# Minibinder mutants against an Actinomycetes restriction endonuclease

Target, a restriction endonuclease from Actinomycetes: MSGTHTVLYDPHGLIEAQLPLDRTPYEALVTAVLAWKDPHLETRDYEQIALQLTGHARAVAAGVQHHAAALPKNDGRGALAEVILREAARRLSAPPEGTARCAQNRARIVRALYTRLDRLTEALPADT

Starting binder: SVKPFDEFFKELAAEAIARGYKVKLVEGGVYAMGKTLEELYAAFLFVDKQTTIYWTEKIKEANQ

Co-folded model of the target and the binder:
């Protein structure tokens, strides 16, 4: 009866968050989406691109949250991460639209979250 | 040229099955499946990665 797990897509990023982030292909996608000028894709194609970017953004956000939670309370990067996470969650809460603009906005969110993740992983102990 | 999304999904499902992943082709996508979470995760990673690469190629073609 319930012996099979299934997923069509992972818009909440829950599956991806359990796995090592597959950064390289998603960064290539983000770069391609942000280089867009006036592509002629179908609405359905834009929707699917935005769905994948949304799920990945949420998985990266989970990584940001995890690393921020490990920081000392007096580290300002934790406060900045919390602000960025709240804004990303707000912007991702709307259903994805079938437009190039929506896909680009979601790609910018992925990029911003990776920038934060990199800052947080640079926070590993340094004794200077 | 980059194939339409529907044709891509048919080929993706066939390739996933050939590699031993549990998947199901439906209209609009490929379900990743597994009896365990580990099987599901492996199928999902394969499908998600190939789909992401597909969109990158299609966008690059559309930008020409």
């Amino acid at each position: 009866m319930s012996g099979t797990h299934t997923v069509l897509y992972d818009p909440h990023g829950l599956i991806e968050a359990q796995l090592p982030l597959d950064r390289t292909p998603y960064e290539a996608l983000v770069t391609a989406v942000l280089a867009w000028k006036d592509p002629h894709l179908e609405t359905r194609d834009y929707e699917q691109i935005a769905l994948q970017l949304t799920g990945h953004a949420r998985a990266v956000a989970a990584g940001v949250q995890h690393h921020a939670a490990a920081l000392p309370k007096n580290d300002g990067r934790g406060a900045l991460a919390e602000v960025i996470l709240r804004e990303a969650a707000r912007r991702l809460s709307a259903p994805p639209e079938g437009t190039a603009r929506c896909a680009q906005n979601r790609a910018r969110i992925v990029r911003a979250l990776y920038t934060r993740l990199d800052r947080l992983t640079e926070a590993l102990p340094a004794d200077t | 040229s980059v194939k339409p999304f529907d044709e891509f999904f048919k080929e993706l499902a066939a390739e996933a099955i050939a590699r031993g992943y549990k998947v199901k082709l439906v209209e609009g996508g490929v379900y990743a499946m597994g009896k365990t979470l580990e099987e599901l995760y492996a199928a999902f990673l394969f499908v998600d990665k190939q789909t992401t690469i597909y969109w990158t190629e299609k966008i690059k073609e559309a930008n020409q």

All structures and outcomes here were predicted computationally, and none has been tested by experiment.

## The second strand and the helical faces

The first mutant, Met33Asn/Thr51Asn, was predicted to diminish binding sharply relative to the starting binder, which remained the baseline. Met33, in the binder's second strand, had rested against target Thr6, whereas Asn33 found no lasting partner. In the second helix, Asn51 only grazed target Gln52, against which threonine had packed. The binder shifted and lost its backbone hydrogen bonds to target His5 and Val7.

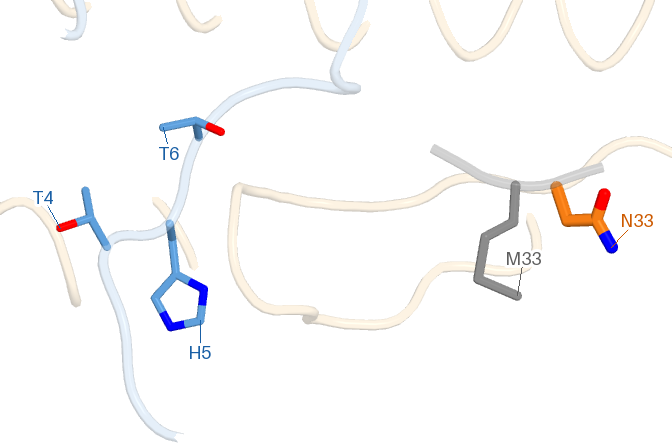
Met33Asn, with the old side chain in gray, the new one in orange and target Thr4, His5 and Thr6 in blue. Only one of the repeated predictions is pictured each time, with dashes for its possible hydrogen bonds; a bond that most other predictions lack is treated as absent in the text.

Tyr31Lys/Tyr41Leu/Trp55Leu was predicted to boost binding and became the baseline. Strand residue 31 moved from target Val7 and Leu8 to Thr6. In the binder's second helix, Leu41 kept the tyrosine's contacts with target Ile15, Gln18 and Leu19, while Leu55 held target Gln48 and Ile49 and exchanged Asp45 for Gln52. Leucine may cover these partly nonpolar patches without needing an aromatic ring's bulk, though no mutation could be credited alone.

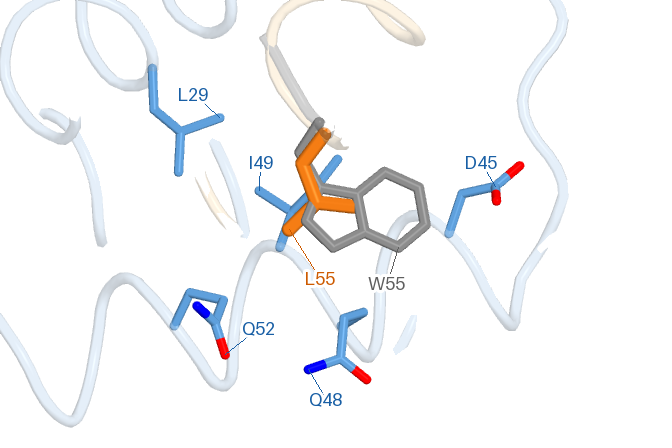
Trp55Leu beside target Leu29, Asp45, Gln48, Ile49 and Gln52.

With Phe5Asp/Ala32Gly, predicted binding was greatly diminished. Phe5, in the binder's first helix, had lain against target Arg44, Asp45 and Gln48, and binder Ala32 had paired backbones with target Val7. Neither replacement held a contact, and the binder changed position. Aspartate offers little packing surface, and flexible glycine may have loosened the strand.

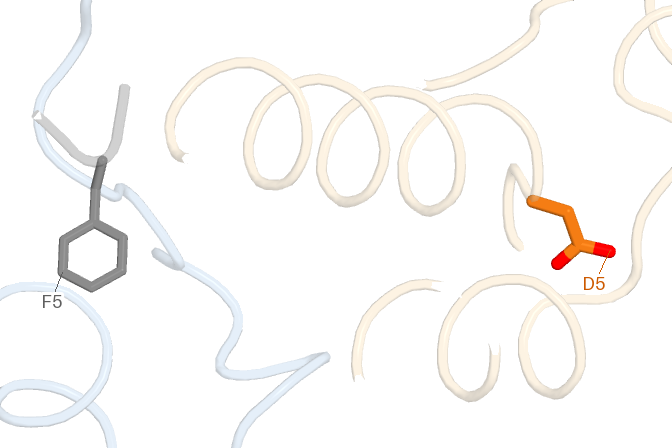
Phe5Asp, with the old binder superimposed on the new pose.

Leu41Lys/Leu55Lys was expected to diminish binding severely. Binder Lys41 hydrogen-bonded to target Gln18 but left Ile15, and binder Lys55 hydrogen-bonded to target Gln52 but left Gln48. The new polar bonds probably did not repay the cost of placing charges beside the target's nonpolar Leu19 and Ile49.

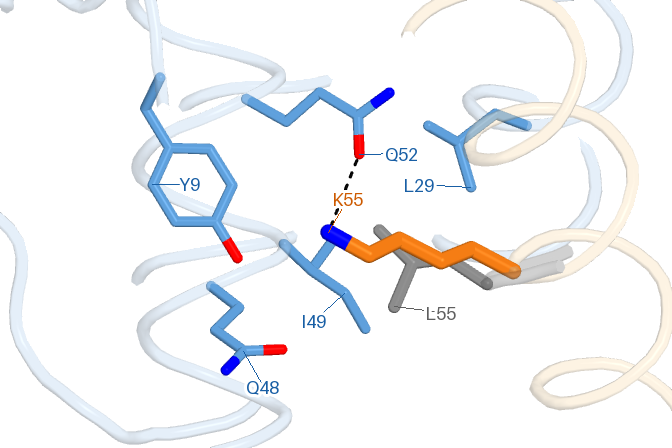
Leu55Lys among target Tyr9, Leu29, Gln48, Ile49 and Gln52.

Ala32Glu/Leu40Met strongly diminished modelled binding. Binder Glu32 touched target Leu8 but lacked alanine's backbone bond to Val7. Leu40, in the binder's second helix, had covered target His5, Thr6 and Val7, and methionine kept none of them. The bond from binder Gly34 to target His5 also vanished, suggesting that the paired strands had separated.

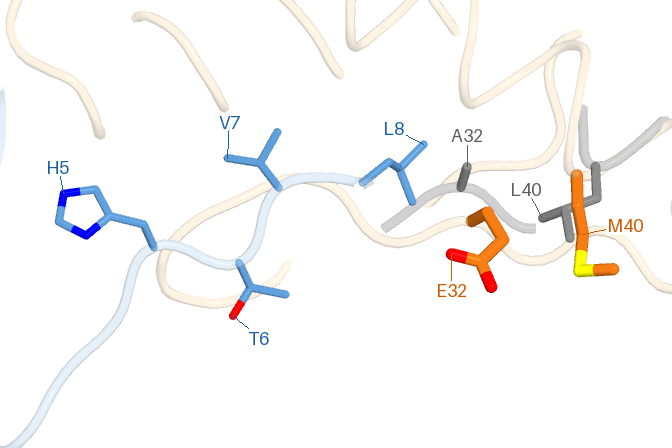
Leu40Met and Ala32Glu with target His5, Thr6, Val7 and Leu8.

## The second helix and the residues leading into it

Lys35Gln/Asp48Met was predicted to diminish binding. Binder loop residue 35 stayed on the fringe of the interface. In the helix, Met48 removed a negative charge near target Glu16 and packed against Glu16 and Tyr26, but gave up aspartate's hydrogen bonds to target Tyr26 and Gln52. Those bonds may have been worth more than relief from the repulsion.

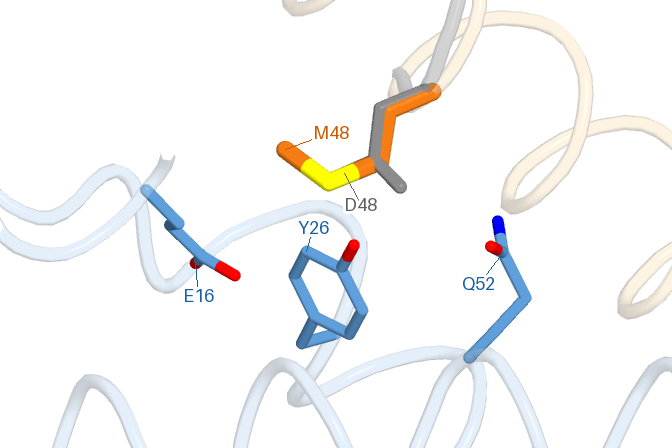
Asp48Met beside target Glu16, Tyr26 and Gln52.

For Leu40Phe/Lys58Glu, the prediction was greatly diminished binding. The binder could not be placed reliably, so its new contacts were unknown. Phenylalanine may have fitted poorly where leucine met the target strand, and glutamate put a like charge where binder Lys58 had formed a salt bridge with target Asp45.

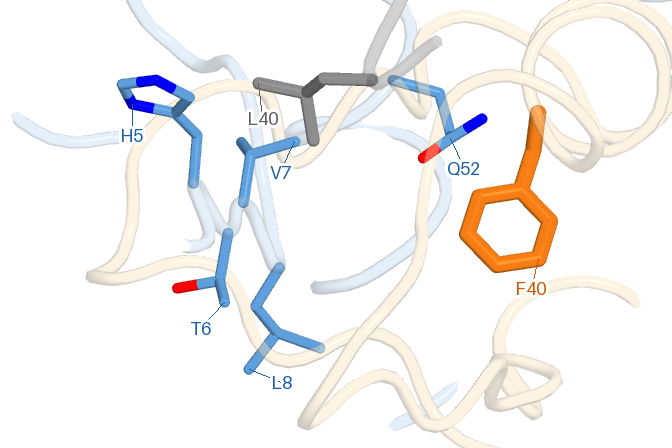
Leu40Phe laid onto the baseline pose, with target His5, Thr6, Val7, Leu8 and Gln52.

Thr36Leu/Leu45Val/Thr52Asn diminished computed binding drastically and gave no trustworthy placement. In the baseline, binder Thr36 had only brushed target His5, binder Leu45 had met target Leu19, and binder Thr52 had nestled against target Pro25, Tyr26 and Leu29 while hydrogen-bonding to Gln52. Asparagine lacks threonine's methyl group and valine favors helices less than leucine does, so either might have contributed.

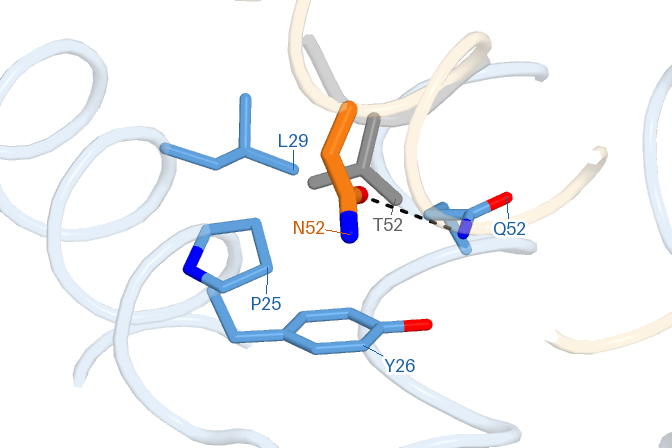
Thr52Asn with target Pro25, Tyr26, Leu29 and Gln52.

Met33Leu/Leu37Gln/Lys58Thr was predicted to diminish binding by a wide margin. Binder Gln37 gained a hydrogen bond to target Gln18, but Leu33 lost methionine's hold on target Thr6, and the short, neutral Thr58 could not replace the salt bridge to target Asp45. Contacts from binder Val26, Gly28 and Lys31 also lapsed, suggesting a wider disturbance around the strand.

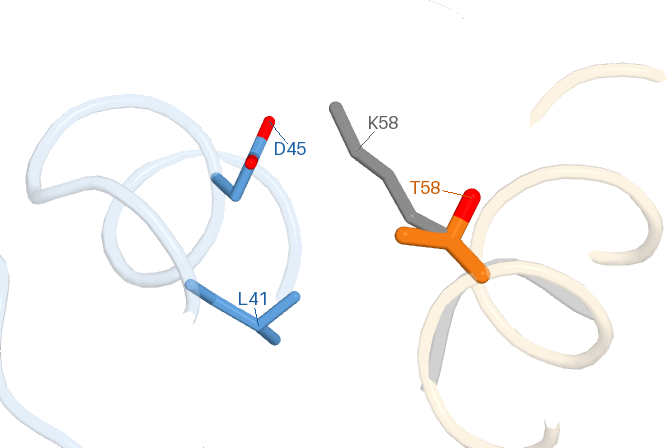
Lys58Thr near target Leu41 and Asp45.

## Around the target's Val7, Asp22 and Gln48

Ala32Val/Lys49Arg boosted predicted binding and was carried forward as the baseline. Binder Val32 kept the backbone bond to target Val7 and added packing against it. Where binder Lys49 had leaned on target Pro25, arginine formed a salt bridge with target Asp22. Valine's preference for strands and arginine's reach were both plausible benefits, which this mutant did not separate.

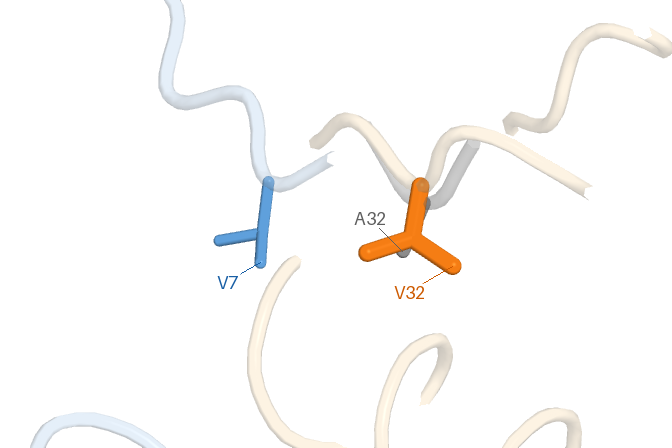
Ala32Val beside target Val7.

Leu40Thr/Thr52His was expected to diminish binding greatly. No dependable pose emerged, leaving only the old contacts to reason from. Threonine may have been too short and polar to cover target His5 through Val7, and a histidine ring too large for the site formed by target Pro25, Tyr26 and Leu29.

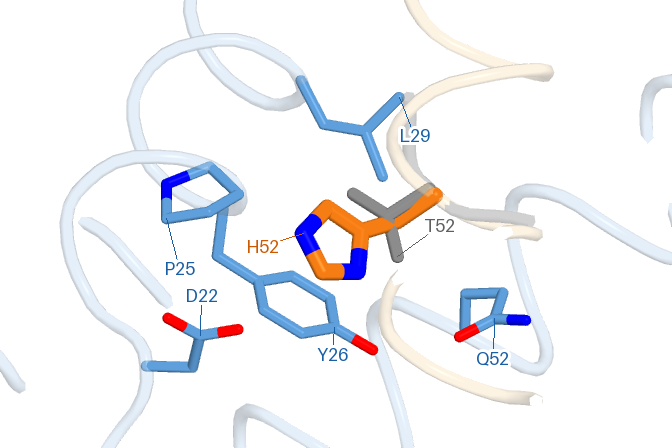
Thr52His with target Asp22, Pro25, Tyr26, Leu29 and Gln52.

Under Lys31Asn/Val32Arg, modelled binding diminished steeply. Binder residue 31 let go of target Thr6, and residue 32 lost both its packing and its backbone bond with target Val7. The binder settled into a different position. A long, charged side chain at 32 again accompanied broken pairing, as glutamate had, suggesting that neither charge suited the site.

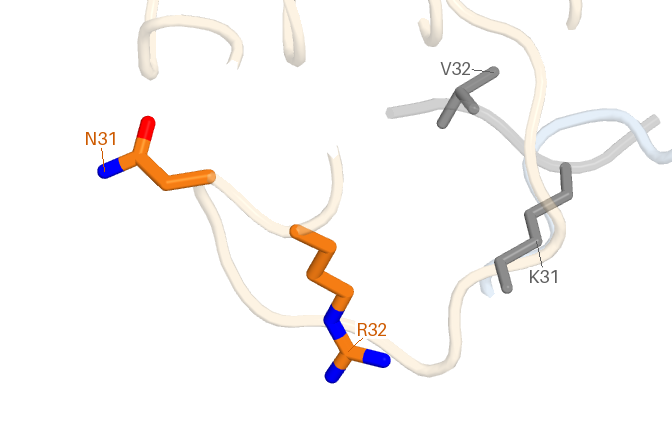
Val32Arg and Lys31Asn, with the old binder superimposed on the new pose.

Phe5Leu/Leu45Ala was predicted to boost binding, and both mutations entered the baseline. Binder Leu5 retained target Arg44 and Gln48 but not Asp45, and binder residue 45 switched from target Asp22 to Leu19. Binder Phe9 now reached target Gln48, and binder Phe44 reached target Leu19. Smaller nonpolar side chains may have let their neighbors settle closer, and alanine also suits a helix.

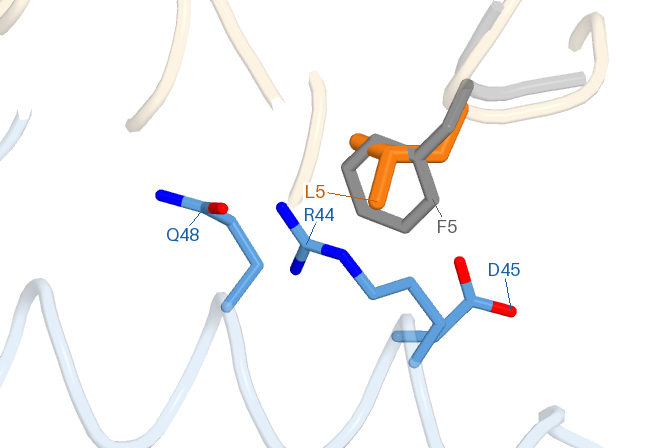
Phe5Leu beside target Arg44, Asp45 and Gln48.

Leu40His/Phe46Tyr diminished predicted binding. Binder His40 lay against target Ile15 instead of the target strand, and the backbone bond between binder Val32 and target Val7 disappeared. Binder residue 46 had no persistent target contact in either form. Histidine was therefore the likelier cause, although an effect of tyrosine on the binder's fold could not be excluded.

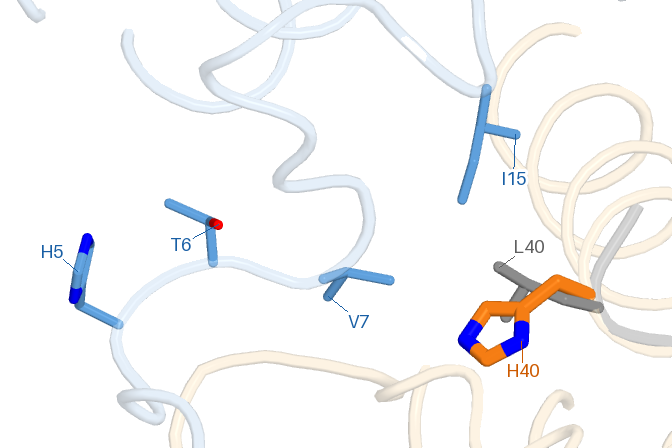
Leu40His with target His5, Thr6, Val7 and Ile15.

Val32Ala/Thr51Ile left predicted binding essentially unchanged, and the baseline was kept. Binder Ala32 preserved the backbone bond to target Val7 without valine's packing, and binder Phe44 regained contact with that residue. Binder Ile51 touched target Gln48 as well as Gln52. Either the gains and losses cancelled, or neither mutation mattered much while the strands stayed paired.

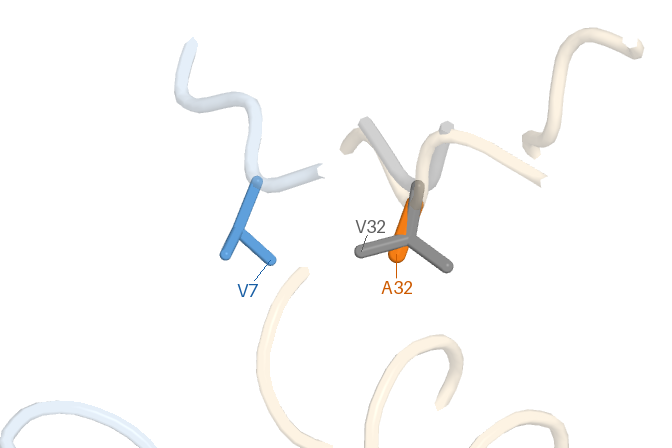
Val32Ala beside target Val7.

## The rim and the ends of the second strand

Phe9Asn/Ala62Leu made no appreciable difference to computed binding and was not adopted. Binder Asn9 lost the ring's contact with target Gln48. Near the end of the second helix, Leu62 touched target Leu41 but no longer Pro39, while binder Ile59 picked up target Trp36. Both mutated positions appeared fairly tolerant.

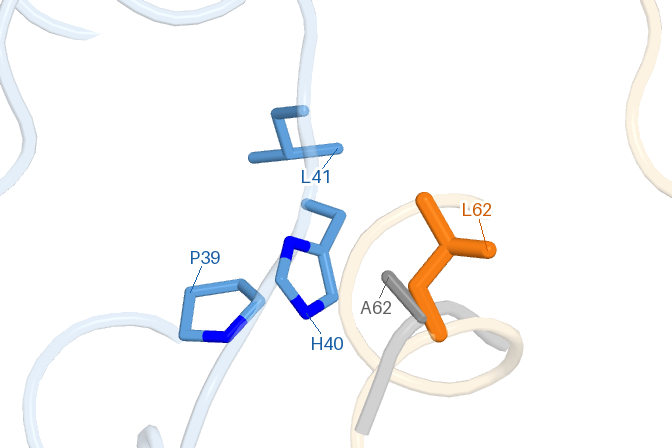
Ala62Leu near target Pro39, His40 and Leu41.

Gly29Ile/Gly34Leu was predicted to diminish binding heavily. Binder Gly29 had only skimmed target Leu8 and Tyr9, and isoleucine packed against target Val7 instead. However, binder Leu34 lost the backbone bond to target His5, and Val32 lost its bond to target Val7. One or both glycines may have allowed a close approach or backbone shape that larger residues hindered.

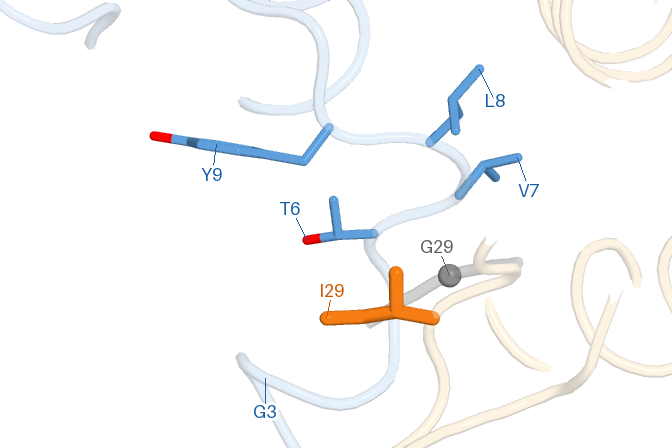
Gly29Ile with target Gly3, Thr6, Val7, Leu8 and Tyr9.

With Gly34Asn/Arg49Met/Thr52Met, expected binding was severely diminished. Binder Asn34 maintained the backbone bond to target His5, so that bond did not require glycine. The clearer losses lay in the helix, where Met49 gave up the salt bridge to target Asp22, and Met52 lost target Leu29 along with hydrogen bonds to Tyr26 and Gln52. Both methionines still touched target Pro25, but such packing apparently could not replace the polar interactions.

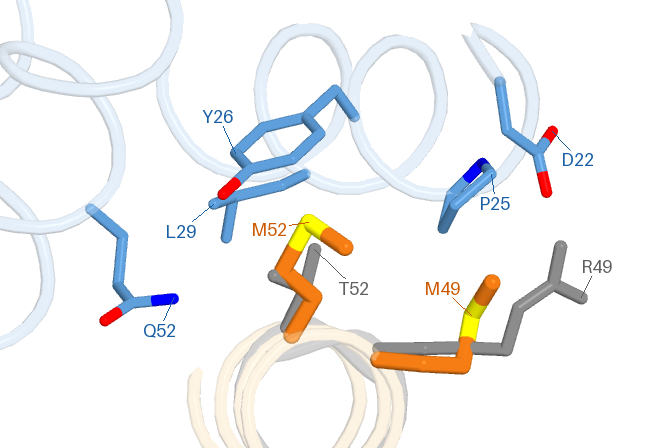
Thr52Met and Arg49Met with target Asp22, Pro25, Tyr26, Leu29 and Gln52.

Gly29Ile/Gly34Leu/Lys35Leu greatly diminished modelled binding. Binder Ile29 merely brushed target Thr6, Leu34 lost the backbone bond to target His5, and Leu35 lacked even lysine's faint contacts. Binder Val32 again came unpaired from target Val7, so the added loop mutation did not rescue the two glycine replacements.

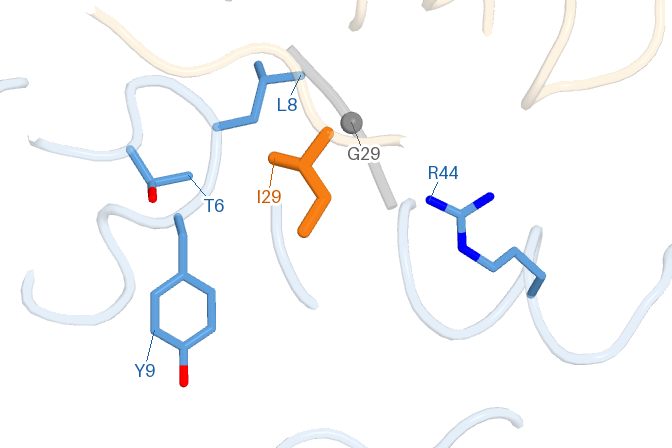
Gly29Ile with target Thr6, Leu8, Tyr9 and Arg44.

## The whole interface

The best design of the series carried Phe5Leu/Tyr31Lys/Ala32Val/Tyr41Leu/Leu45Ala/Lys49Arg/Trp55Leu. Together these mutations were predicted to boost binding greatly over the start, and the interface was modelled with confidence.

Its sequence: SVKPLDEFFKELAAEAIARGYKVKLVEGGVKVMGKTLEELLAAFAFVDRQTTIYLTEKIKEANQ

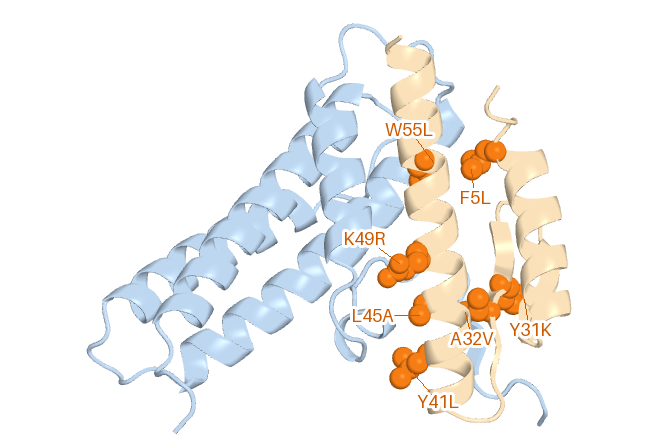
The final complex, with the target in pale blue, the binder in pale orange and side chains that differ from the start as orange spheres.

The predictions favored a binder that paired a strand with the target's, through backbone bonds from binder positions 32 and 34 to target Val7 and His5. That meant valine or alanine at 32, methionine at 33 and glycines at 29 and 34, with binder Leu40 covering the target strand. Every mutant that replaced Leu40 fared worse, although each carried another mutation too.

Along the binder's second helix, they favored leucine at 41 against target Ile15 and Leu19, alanine at 45, and leucine at 55 against target Ile49. Binder Phe44 and Ile59 supplied further packing but were never varied. The preferred polar residues were Asp48 and the compact Thr52, hydrogen-bonding to target Tyr26 and Gln52, and positive charges at 49 and 58, facing target Asp22 and Asp45. In the first helix, position 5 did best with a nonpolar side chain against target Arg44 and Gln48.

Since mutations always came in groups, the cautions are inferences. The predictions argued against charges at binder positions 32, 41 and 55, acidic residues at 5 and 58, bulk in place of the strand glycines, and trading the helix's hydrogen bonds and salt bridges for nonpolar contact alone.